# Mutating a minibinder against a fungal SET domain-containing protein

The target is a SET domain-containing protein from Agaricomycetes, possibly just one domain of it.

Target sequence: MLPHDCTPPPHWPSESVTYINRARYAHSLPAEITSELKRSGSASNSSDEARPSSKSKPPVVIRTITSPDHPAYNQRGLFASKKILPRTFILPYYGEIHSDTRSQSDYDLSLFRSPSTGLSVGVDAAKMGNEARFVNDYRGTDAKRANAEFREGWDGVRRMEVWSGSEGIKKGEEILVSYGKGWWHARLGDQGDGEASSAPT

Starting binder sequence: MVPEEFRELVRRKLRKLARRAGVSEEEFERIFREFEEKYGEAEDEEDYLILALQPLKKYIGRPLKFINPFYFLFN

Modelled complex:
């Protein structure tokens, strides 16, 4: 296991997951994809204006889920440590950037599809990541909808980010997303509704 | 409503997961029936899969973060 980039936040599983404060890149990542991460990102930072300092501690805290009715009971969740305004950047989703198959990972978030190689590029937080890896899906909780979303962003390279939704998030509330939405748009779309999906790979 | 072959695949994968977690076949069938009664008419495959997984999370002794639920289903 690689060493942590800095002191992990409270409740971090330090014996099994490395805490990182920047993206890591798989050694096997093709040079074309590395170039696309740095060159082809949107240069606009207008969506990130709620980010006055990249070194600011994110407004989040990791906690154990104690409600027996919650699908992630006795697992970790991510909670707002203070009020988060609507449509506001919360934190990046750090992990290992890769273009291979990560079938054993529950933490592999799709980032984009490389136009030069046709490969899907993901952010895998199974072995290394930050607080964002503990965000849960809203389905099956008391919440009627997600209060946050994964969004592609830019800080000199392409990255995945967590942003609050239209109603913001109150202090102490769990940050909840809808898993898999980026996955569908990048890979499968609505093919599962059609007749053509006869052989998954 | 999602296609029948998709629902059959989900049922098969979840039965395997439940068996590994020590859930009896009878209990799994009850759990899946209750899920189907509540959500069997879901129109979105992603919704169906994520909702089908939720009742089993409590029986599994490790965290399951299904950020890519279709990797679980097809791998």
């Amino acid at each position: 296991m690689l060493p942590h980039d800095c002191t992990p936040p409270p409740h971090w599983p330090s014996e099994s997951v490395t805490y990182i404060n920047r993206a890591r890149y798989a050694h096997s990542l093709p040079a074309e994809i590395t170039s696309e991460l740095k060159r082809s990102g949107s240069a606009s930072n207008s969506s990130d204006e709620a980010r006055p300092s990249s070194k600011s501690k994110p407004p989040v805290v990791i906690r154990t889920i104690t409600s027996p009715d919650h699908p992630a009971y006795n697992q970790r969740g991510l909670f707002a440590s203070k009020k988060i305004l609507p449509r506001t950047f919360i934190l990046p989703y750090y992990g290992e950037i890769h273009s291979d198959t990560r079938s054993q990972s529950d933490y592999d978030l799709s980032l984009f599809r490389s136009p030069s190689t046709g490969l899907s590029v993901g952010v895998d937080a199974a072995k290394m990541g930050n607080e964002a890896r503990f965000v849960n899906d809203y389905r099956g909780t008391d919440a009627k909808r997600a209060n946050a979303e994964f969004r592609e962003g830019w800080d000199g390279v392409r990255r995945m980010e967590v942003w609050s939704g239209s109603e913001g998030i109150k202090k102490g509330e769990e940050i909840l997303v809808s898993y898999g939405k980026g996955w569908w748009h990048a890979r499968l779309g609505d093919q599962g509704d059609g007749e053509a999906s006869s052989a998954p790979t | 409503m999602v296609p029948e072959e998709f629902r059959e695949l989900v049922r098969r994968k979840l039965r395997k997961l439940a068996r590994r977690a020590g859930v009896s076949e009878e209990e799994f069938e009850r759990i899946f029936r209750e899920f189907e009664e509540k959500y069997g008419e879901a129109e979105d495959e992603e919704d169906y899969l994520i909702l089908a997984l939720q009742p089993l999370k409590k029986y599994i002794g490790r965290p399951l973060k299904f950020i890519n639920p279709f990797y679980f289903l097809f791998n």

All structures and effects described here are predictions from a structural model, plausible but not checked by experiment.

## Helix 3 and the following loop

Round 1 combines L51W and K57V in binder helix 3 with R62S in the following loop. The starting design, the first baseline, has no reliable placement on the target, so the old residues have no assignable contacts. It seems that the trio is unfavorable to predicted binding. The variant cannot be placed either, so contacts offer no explanation, and it is dropped.

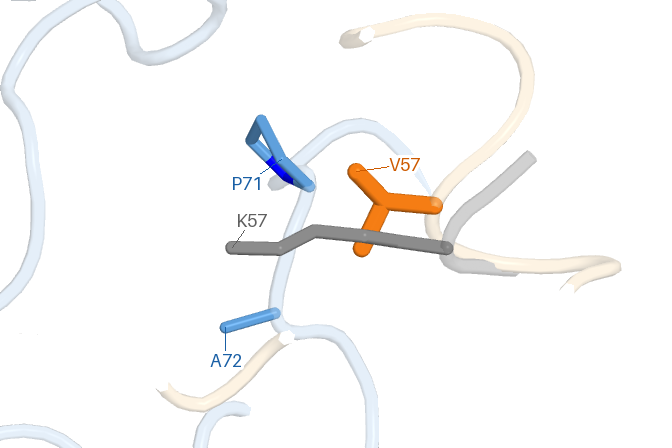
K57V near target P71 and A72, with the old side chain gray, the new one orange and target residues blue. Here and below, any dashes link polar atoms that lie close in one sampled model; the text counts only contacts that most of the models share.

Round 2 makes I50K, putting a charge at a hydrophobic position in helix 3, again with no contacts to start from. Predicted binding after I50K is weaker, and the baseline stays. The binding mode remains undefined, so a preference for a nonpolar side chain here is only a guess.

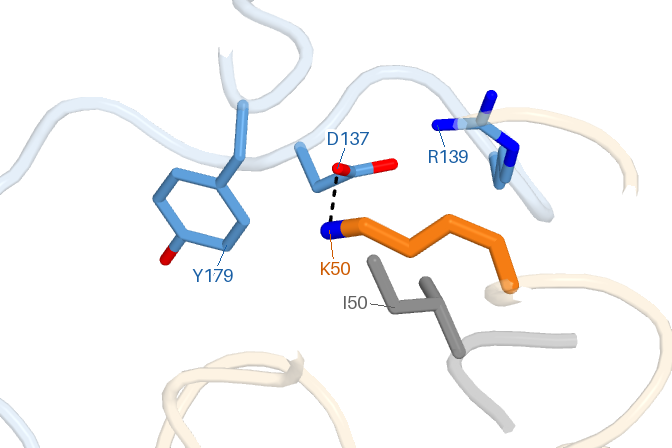
I50K near target D137, R139 and Y179.

Round 3 pairs I60L in helix 3 with N68D in the loop of the still unplaced binder. Following these mutations, predicted binding is greatly enhanced, and both enter the baseline. A defined complex emerges, in which binder D68 rests against target W184 and L60 makes no lasting contact. Aspartate may help organize the loop while leucine adjusts the binder's core, but their contributions cannot be separated.

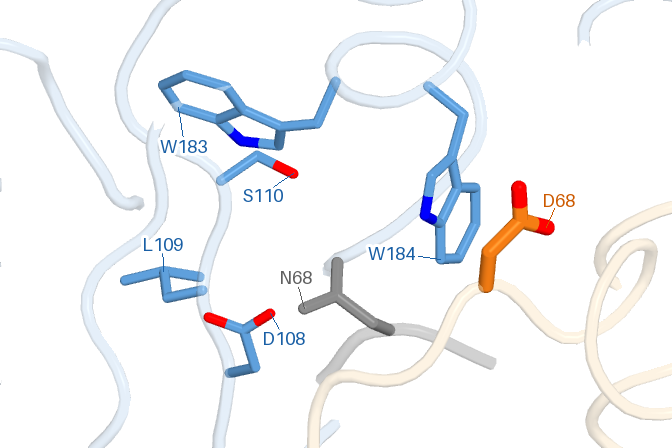
N68D with target D108, L109, S110, W183 and W184.

## Around target D106, Y107 and W184

Round 4 tries E46Q and K65H. In helix 3, binder E46 lies against target G180, K181 and W184 and hydrogen-bonds to the K181 backbone. In the loop, binder K65 pairs backbones with target D106, contacts Y107 and F134, and hydrogen-bonds to N136. Flag on this pair: possible large affinity loss. The variant has no dependable pose and is dropped. Histidine may lack the reach that lets lysine lie along aromatic rings and still donate a hydrogen bond, though it is not tested alone.

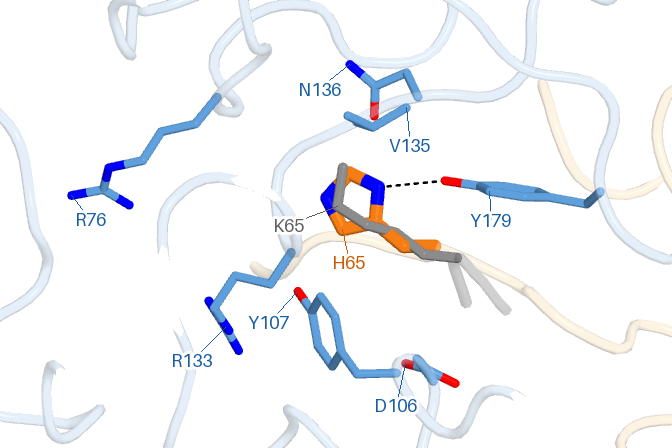
K65H among target residues including D106, Y107, N136 and Y179.

Round 5 changes the loop with L64A, K65I and D68F. Binder L64 hydrogen-bonds through its backbone to target D106, K65 has the contacts just described, and D68 touches target W184. The variant is predicted to be a far worse binder than the baseline, which stays. It settles nowhere on the target. Losing two charged side chains, or trimming the leucine, could unsettle the loop.

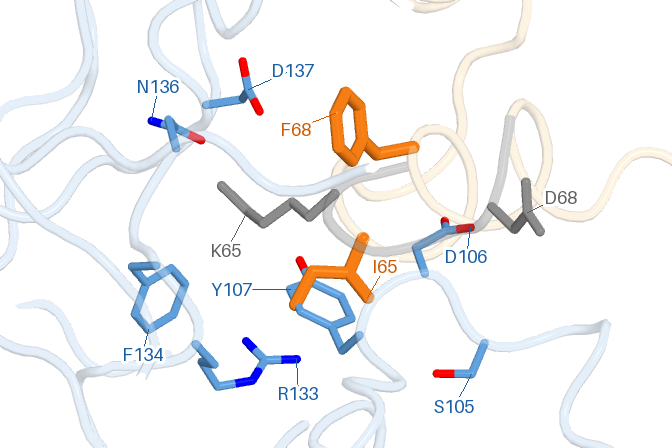
K65I and D68F laid onto the earlier design's pose, near target D106, Y107, F134 and N136.

Round 6 introduces F66W in the loop and P69I at the start of helix 4. Binder F66 occupies a hydrophobic pocket of target Y93, Y107, L109, V135, F150 and Y179 and pairs backbones with D106, while binder P69 touches target W184. It seems that these mutations, placed in the baseline, are highly unfavorable to predicted binding, and neither is kept. No clear pose survives. Tryptophan may overfill the pocket, and losing proline may loosen the turn into the helix.

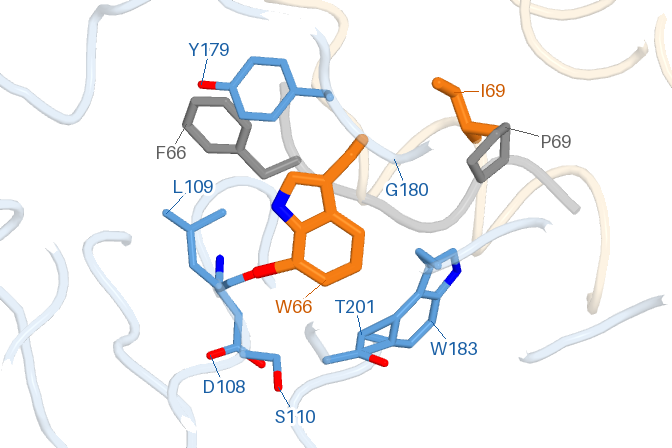
F66W and P69I near target L109, Y179, G180 and W183.

Round 7 makes L64P and D68N, at the loop positions that meet target D106 and W184 respectively. Modelled binding after the pair is weaker, so the baseline holds. The binder shifts, with P64 only grazing target Q75 and D106, and N68 only brushing target R102, S105, D106, W183 and R187. Binder I50 and I67 gain contacts, while R62 and P63 lose packing. Proline's constrained backbone, which lacks an amide hydrogen, or the missing charge at position 68 could be responsible.

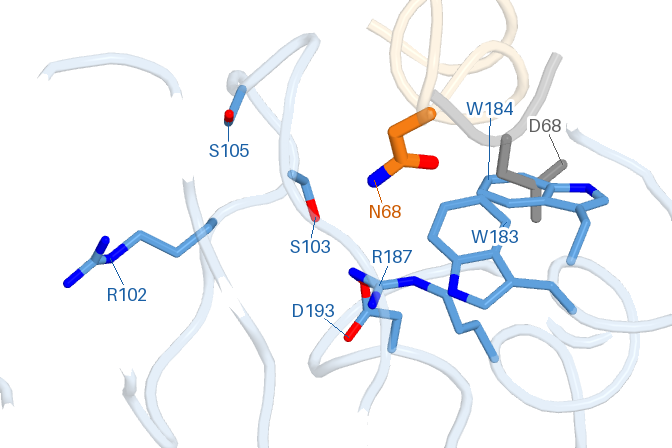
D68N near target R102, S105, W183, W184 and R187.

Round 8 combines the loop mutations R62K and F66M. Binder R62 lies against target D106 and forms a salt bridge with it, and F66 fills the hydrophobic pocket. Following these changes, predicted binding is sharply reduced. The variant lacks a trustworthy pose and is discarded. Charge and hydrophobicity are both preserved, which suggests that shape matters, whether arginine's forked tip, phenylalanine's flat ring or both.

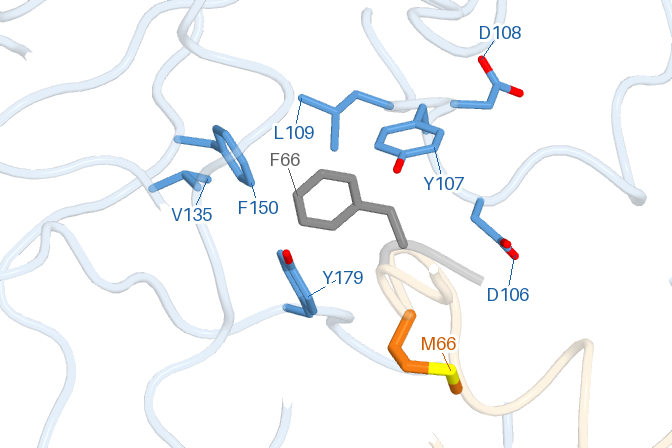
F66M among target Y107, L109, V135, F150 and Y179.

## The helices flanking the loop

Round 9 brings together E46Q and P55S in helix 3 and L64V in the loop. Binder E46 contacts target G180, K181 and W184, P55 has no steady partner, and the L64 backbone bonds to target D106. Flag on these three: possible affinity gain. All join the baseline.

In the shifted pose, binder Q46 keeps target W184, S55 stays off the interface, and V64 nestles against target P71 and Q75, bonding to Q75 through its backbone. Binder K57 gains a salt bridge to target D106, and F70 and L73 reach target R187 and W184, although some loop contacts go. Removing a mid-helix proline may relax helix 3, but no mutation is isolated. E46Q is evidently tolerable here, which casts more suspicion on K65H in round 4.

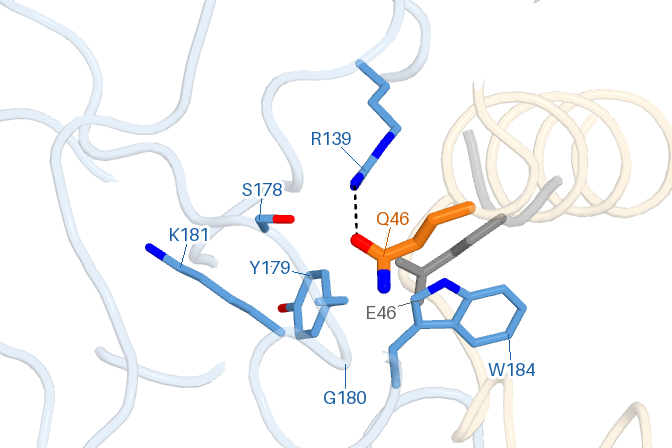
E46Q near target Y179, G180, K181 and W184.

Round 10 makes F74L in helix 4, where the ring touches target Q191. The F74L variant is predicted to be about as good a binder as the baseline, and is not adopted. Leucine finds no lasting partner, and binder F70 and L73 let go of target R187 and W184. These peripheral contacts probably contribute little in this pose.

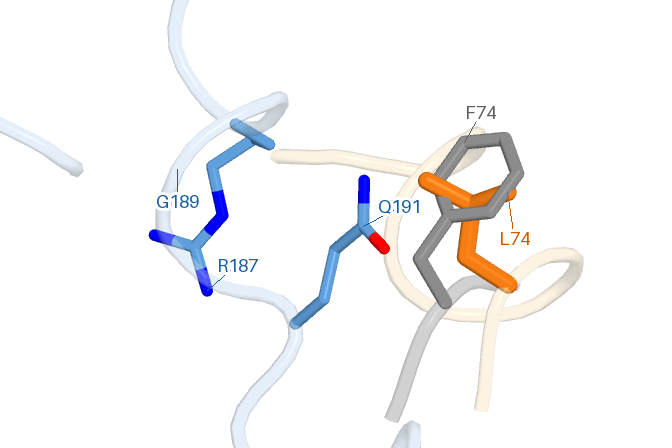
F74L near target R187, G189 and Q191.

Round 11 makes A52G, removing a methyl group in helix 3 that has no steady target contact. It seems that A52G is favorable to predicted binding, and it is carried forward. Glycine also stays off the interface, but the pose moves. Binder Q54 gains a hydrogen bond to the target D137 backbone, and binder K57 trades its salt bridge for packing against target A72 and Q75. Binder D47 and R62 give up some contact with target R139 and Q75. The benefit looks indirect, perhaps from a more pliable helix.

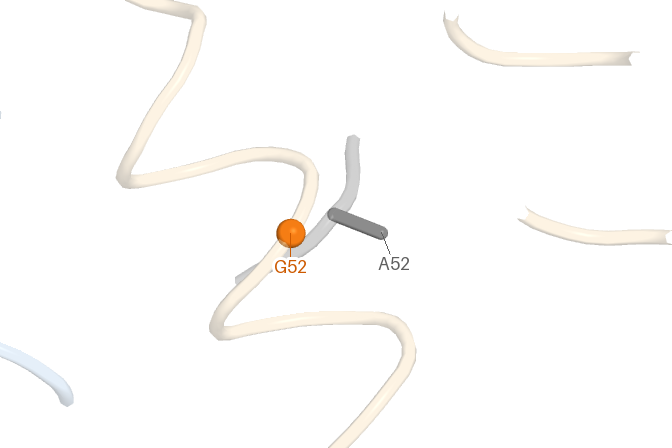
A52G, with no target residue close enough to be drawn.

Round 12 pairs L9E in helix 1 with D47I in helix 3. Binder L9 only skims target S198, whereas D47 forms a salt bridge with target R139. Predicted binding after the pair is much weaker, and the baseline is retained. The complex is no longer well defined. Isoleucine cannot make the salt bridge, and glutamate at a hydrophobic position may also disturb the binder's fold.

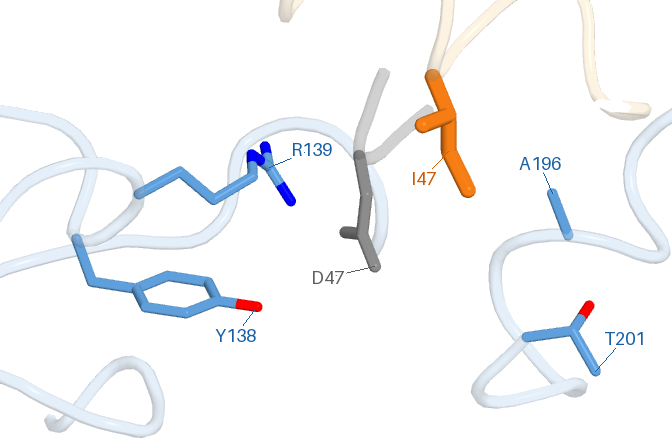
D47I near target Y138, R139, A196 and T201.

Round 13 tests Y71N in helix 4. The tyrosine leans on target R102 and S103 and hydrogen-bonds to the R102 backbone. Following Y71N, computed binding is essentially unaltered, and Y71 stays. Asparagine hardly reaches those residues, and binder E45 and F74 lose their packing with target W184 and W183. The tyrosine's contacts appear dispensable, possibly because water serves that polar target loop about as well.

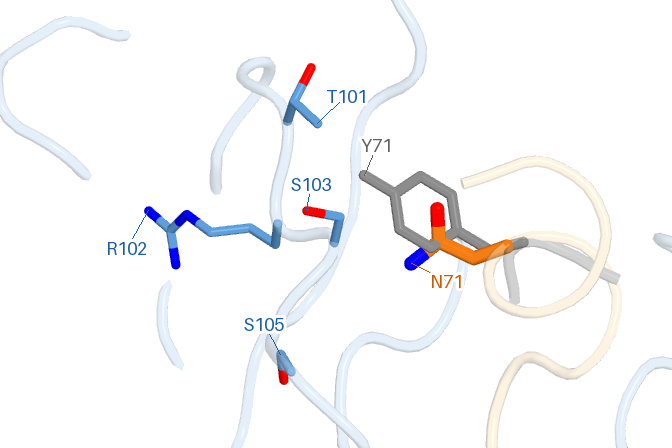
Y71N beside target T101, R102, S103 and S105.

## Around target Q75, R139 and Y179

Round 14 combines I50Y and K58R in helix 3 with F70D in helix 4. Binder I50 sits against target D137, R139 and Y179, K58 bonds to the target P68 backbone, and F70 lies on target W183 and W184. Flag on this set: possible large affinity loss. None is kept.

The pose shifts, and binder Y50 touches target R139, Y179 and G180 but no longer D137. Binder R58 keeps the hydrogen bond and adds target Y73, while D70 scarcely meets target W183. The loop gains some packing, but binder Q54 and V64 lose hydrogen bonds. Aspartate is probably a poor partner for the tryptophans, and tyrosine may be too bulky at position 50.

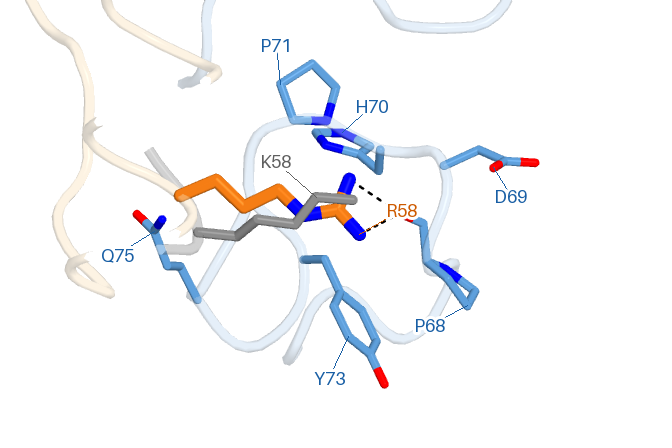
K58R near target P68, P71, Y73 and Q75.

Round 15 makes P63Y, replacing a loop proline that rests on target Q75. The P63Y variant is predicted to be a far worse binder than the baseline, and is set aside. Tyrosine contacts target P71 and A72, and its backbone bonds to Q75. Binder Q46, K57 and K65 also add contacts, but V64 loses its own bond to target Q75 and Y71 its packing with target R102. Proline may hold the loop in a shape worth more than the added contacts.

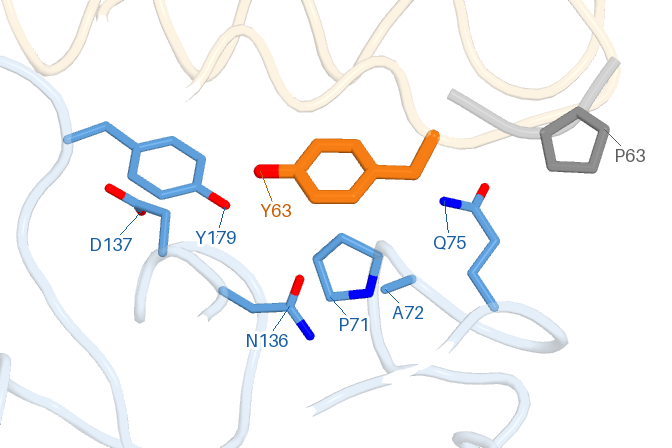
P63Y near target P71, A72 and Q75, with the old binder laid onto the new pose.

Round 16 introduces V64F, I67F and P69F along the loop and into helix 4. Binder V64 touches target D106 and bonds to Q75, and P69 lies against target Y179 and G180. In the current pose, binder I67 has taken over from F66 against target Y107, L109, F150 and Y179, and also pairs backbones with D106.

It seems that these phenylalanines are unfavorable to predicted binding, so the baseline stands. The binder moves, leaving F64 on target D106, F69 on target W183, and F67 out of the pocket, just brushing D106. Binder Q46 and K58 gain contacts, while D68 loses its hydrogen bond to target S110. A ring may not fit the pocket from position 67, though the other mutations could also displace the loop.

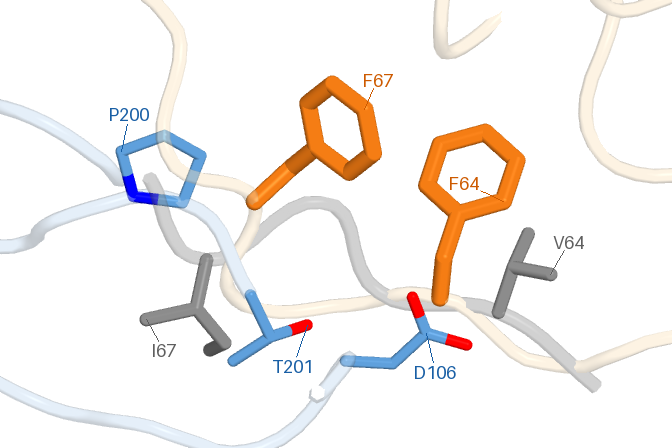
I67F and V64F near target D106, P200 and T201, with the old binder laid onto the new pose.

Round 17 makes E45H and I50E in helix 3 and I67E in the loop. Binder E45 touches target W184, I50 meets target D137, R139 and Y179, and I67 fills the pocket. Expected binding after these mutations is far weaker. The variant has no credible placement and is dropped. Burying carboxylates where isoleucines sat is the likely cost, even with target R139 nearby, although E45H cannot be excluded.

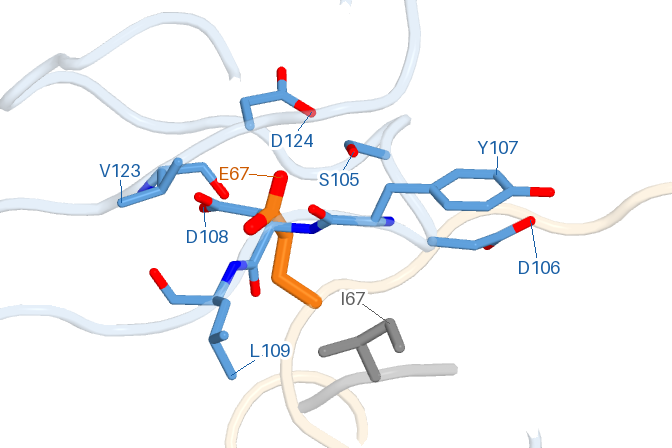
I67E laid onto the earlier design's pose, near target D106, Y107, D108 and L109.

Round 18 pairs I50W in helix 3 with F74I in helix 4. Binder I50 contacts target D137, R139 and Y179, and F74 now rests on target W183. Following the pair, predicted binding is greatly reduced, and neither is kept. Tryptophan retains target R139 and Y179 but loses D137, and binder I74 has no steady partner. Despite new packing elsewhere, binder Q54 and I67 lose their bonds to the backbones of target D137 and D106. Crowding at position 50 is plausible, since F74L is tolerated in round 10, though that involves a different side chain and pose.

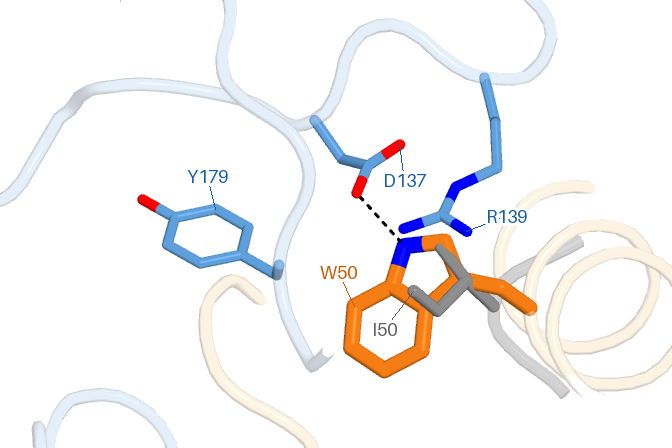
I50W with target D137, R139 and Y179.

## The whole interface

The best design is the round 11 baseline, which carries E46Q, A52G, P55S, I60L, L64V and N68D and is predicted to bind far better than the start.

Final binder sequence: MVPEEFRELVRRKLRKLARRAGVSEEEFERIFREFEEKYGEAEDEQDYLILGLQSLKKYLGRPVKFIDPFYFLFN

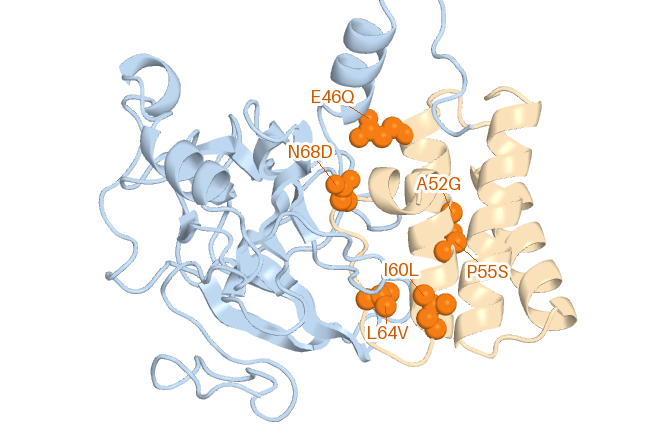
The final complex, with the target pale blue, the binder pale orange and side chains that differ from the start as orange spheres.

The predictions favor a binder loop that pairs its backbone with target D106 through F66 and I67 and puts a branched hydrophobic side chain, I67, against target Y107, L109, F150 and Y179. Around this anchor they favor keeping arginine at binder position 62 for target D106, proline at 63 and a compact valine at 64 for target Q75, a long lysine at 65 for target N136, and aspartate at 68 for target S110. Most of these preferences are inferred from grouped mutations.

In helix 3, the predictions favor a medium-sized nonpolar residue at 50, an acid at 47 facing target R139, and glutamines at 46 and 54 that bond to the target backbone. Glycine at 52 helps without touching the target. In helix 4, they favor retaining P69 against target Y179 and G180 and an aromatic ring at 70 against target W183 and W184, while positions 71 and perhaps 74 are more forgiving. The changes to avoid are charges at binder positions 50, 67 and 70, larger rings at 50 or along the loop, and replacement of P63, K65 or F66.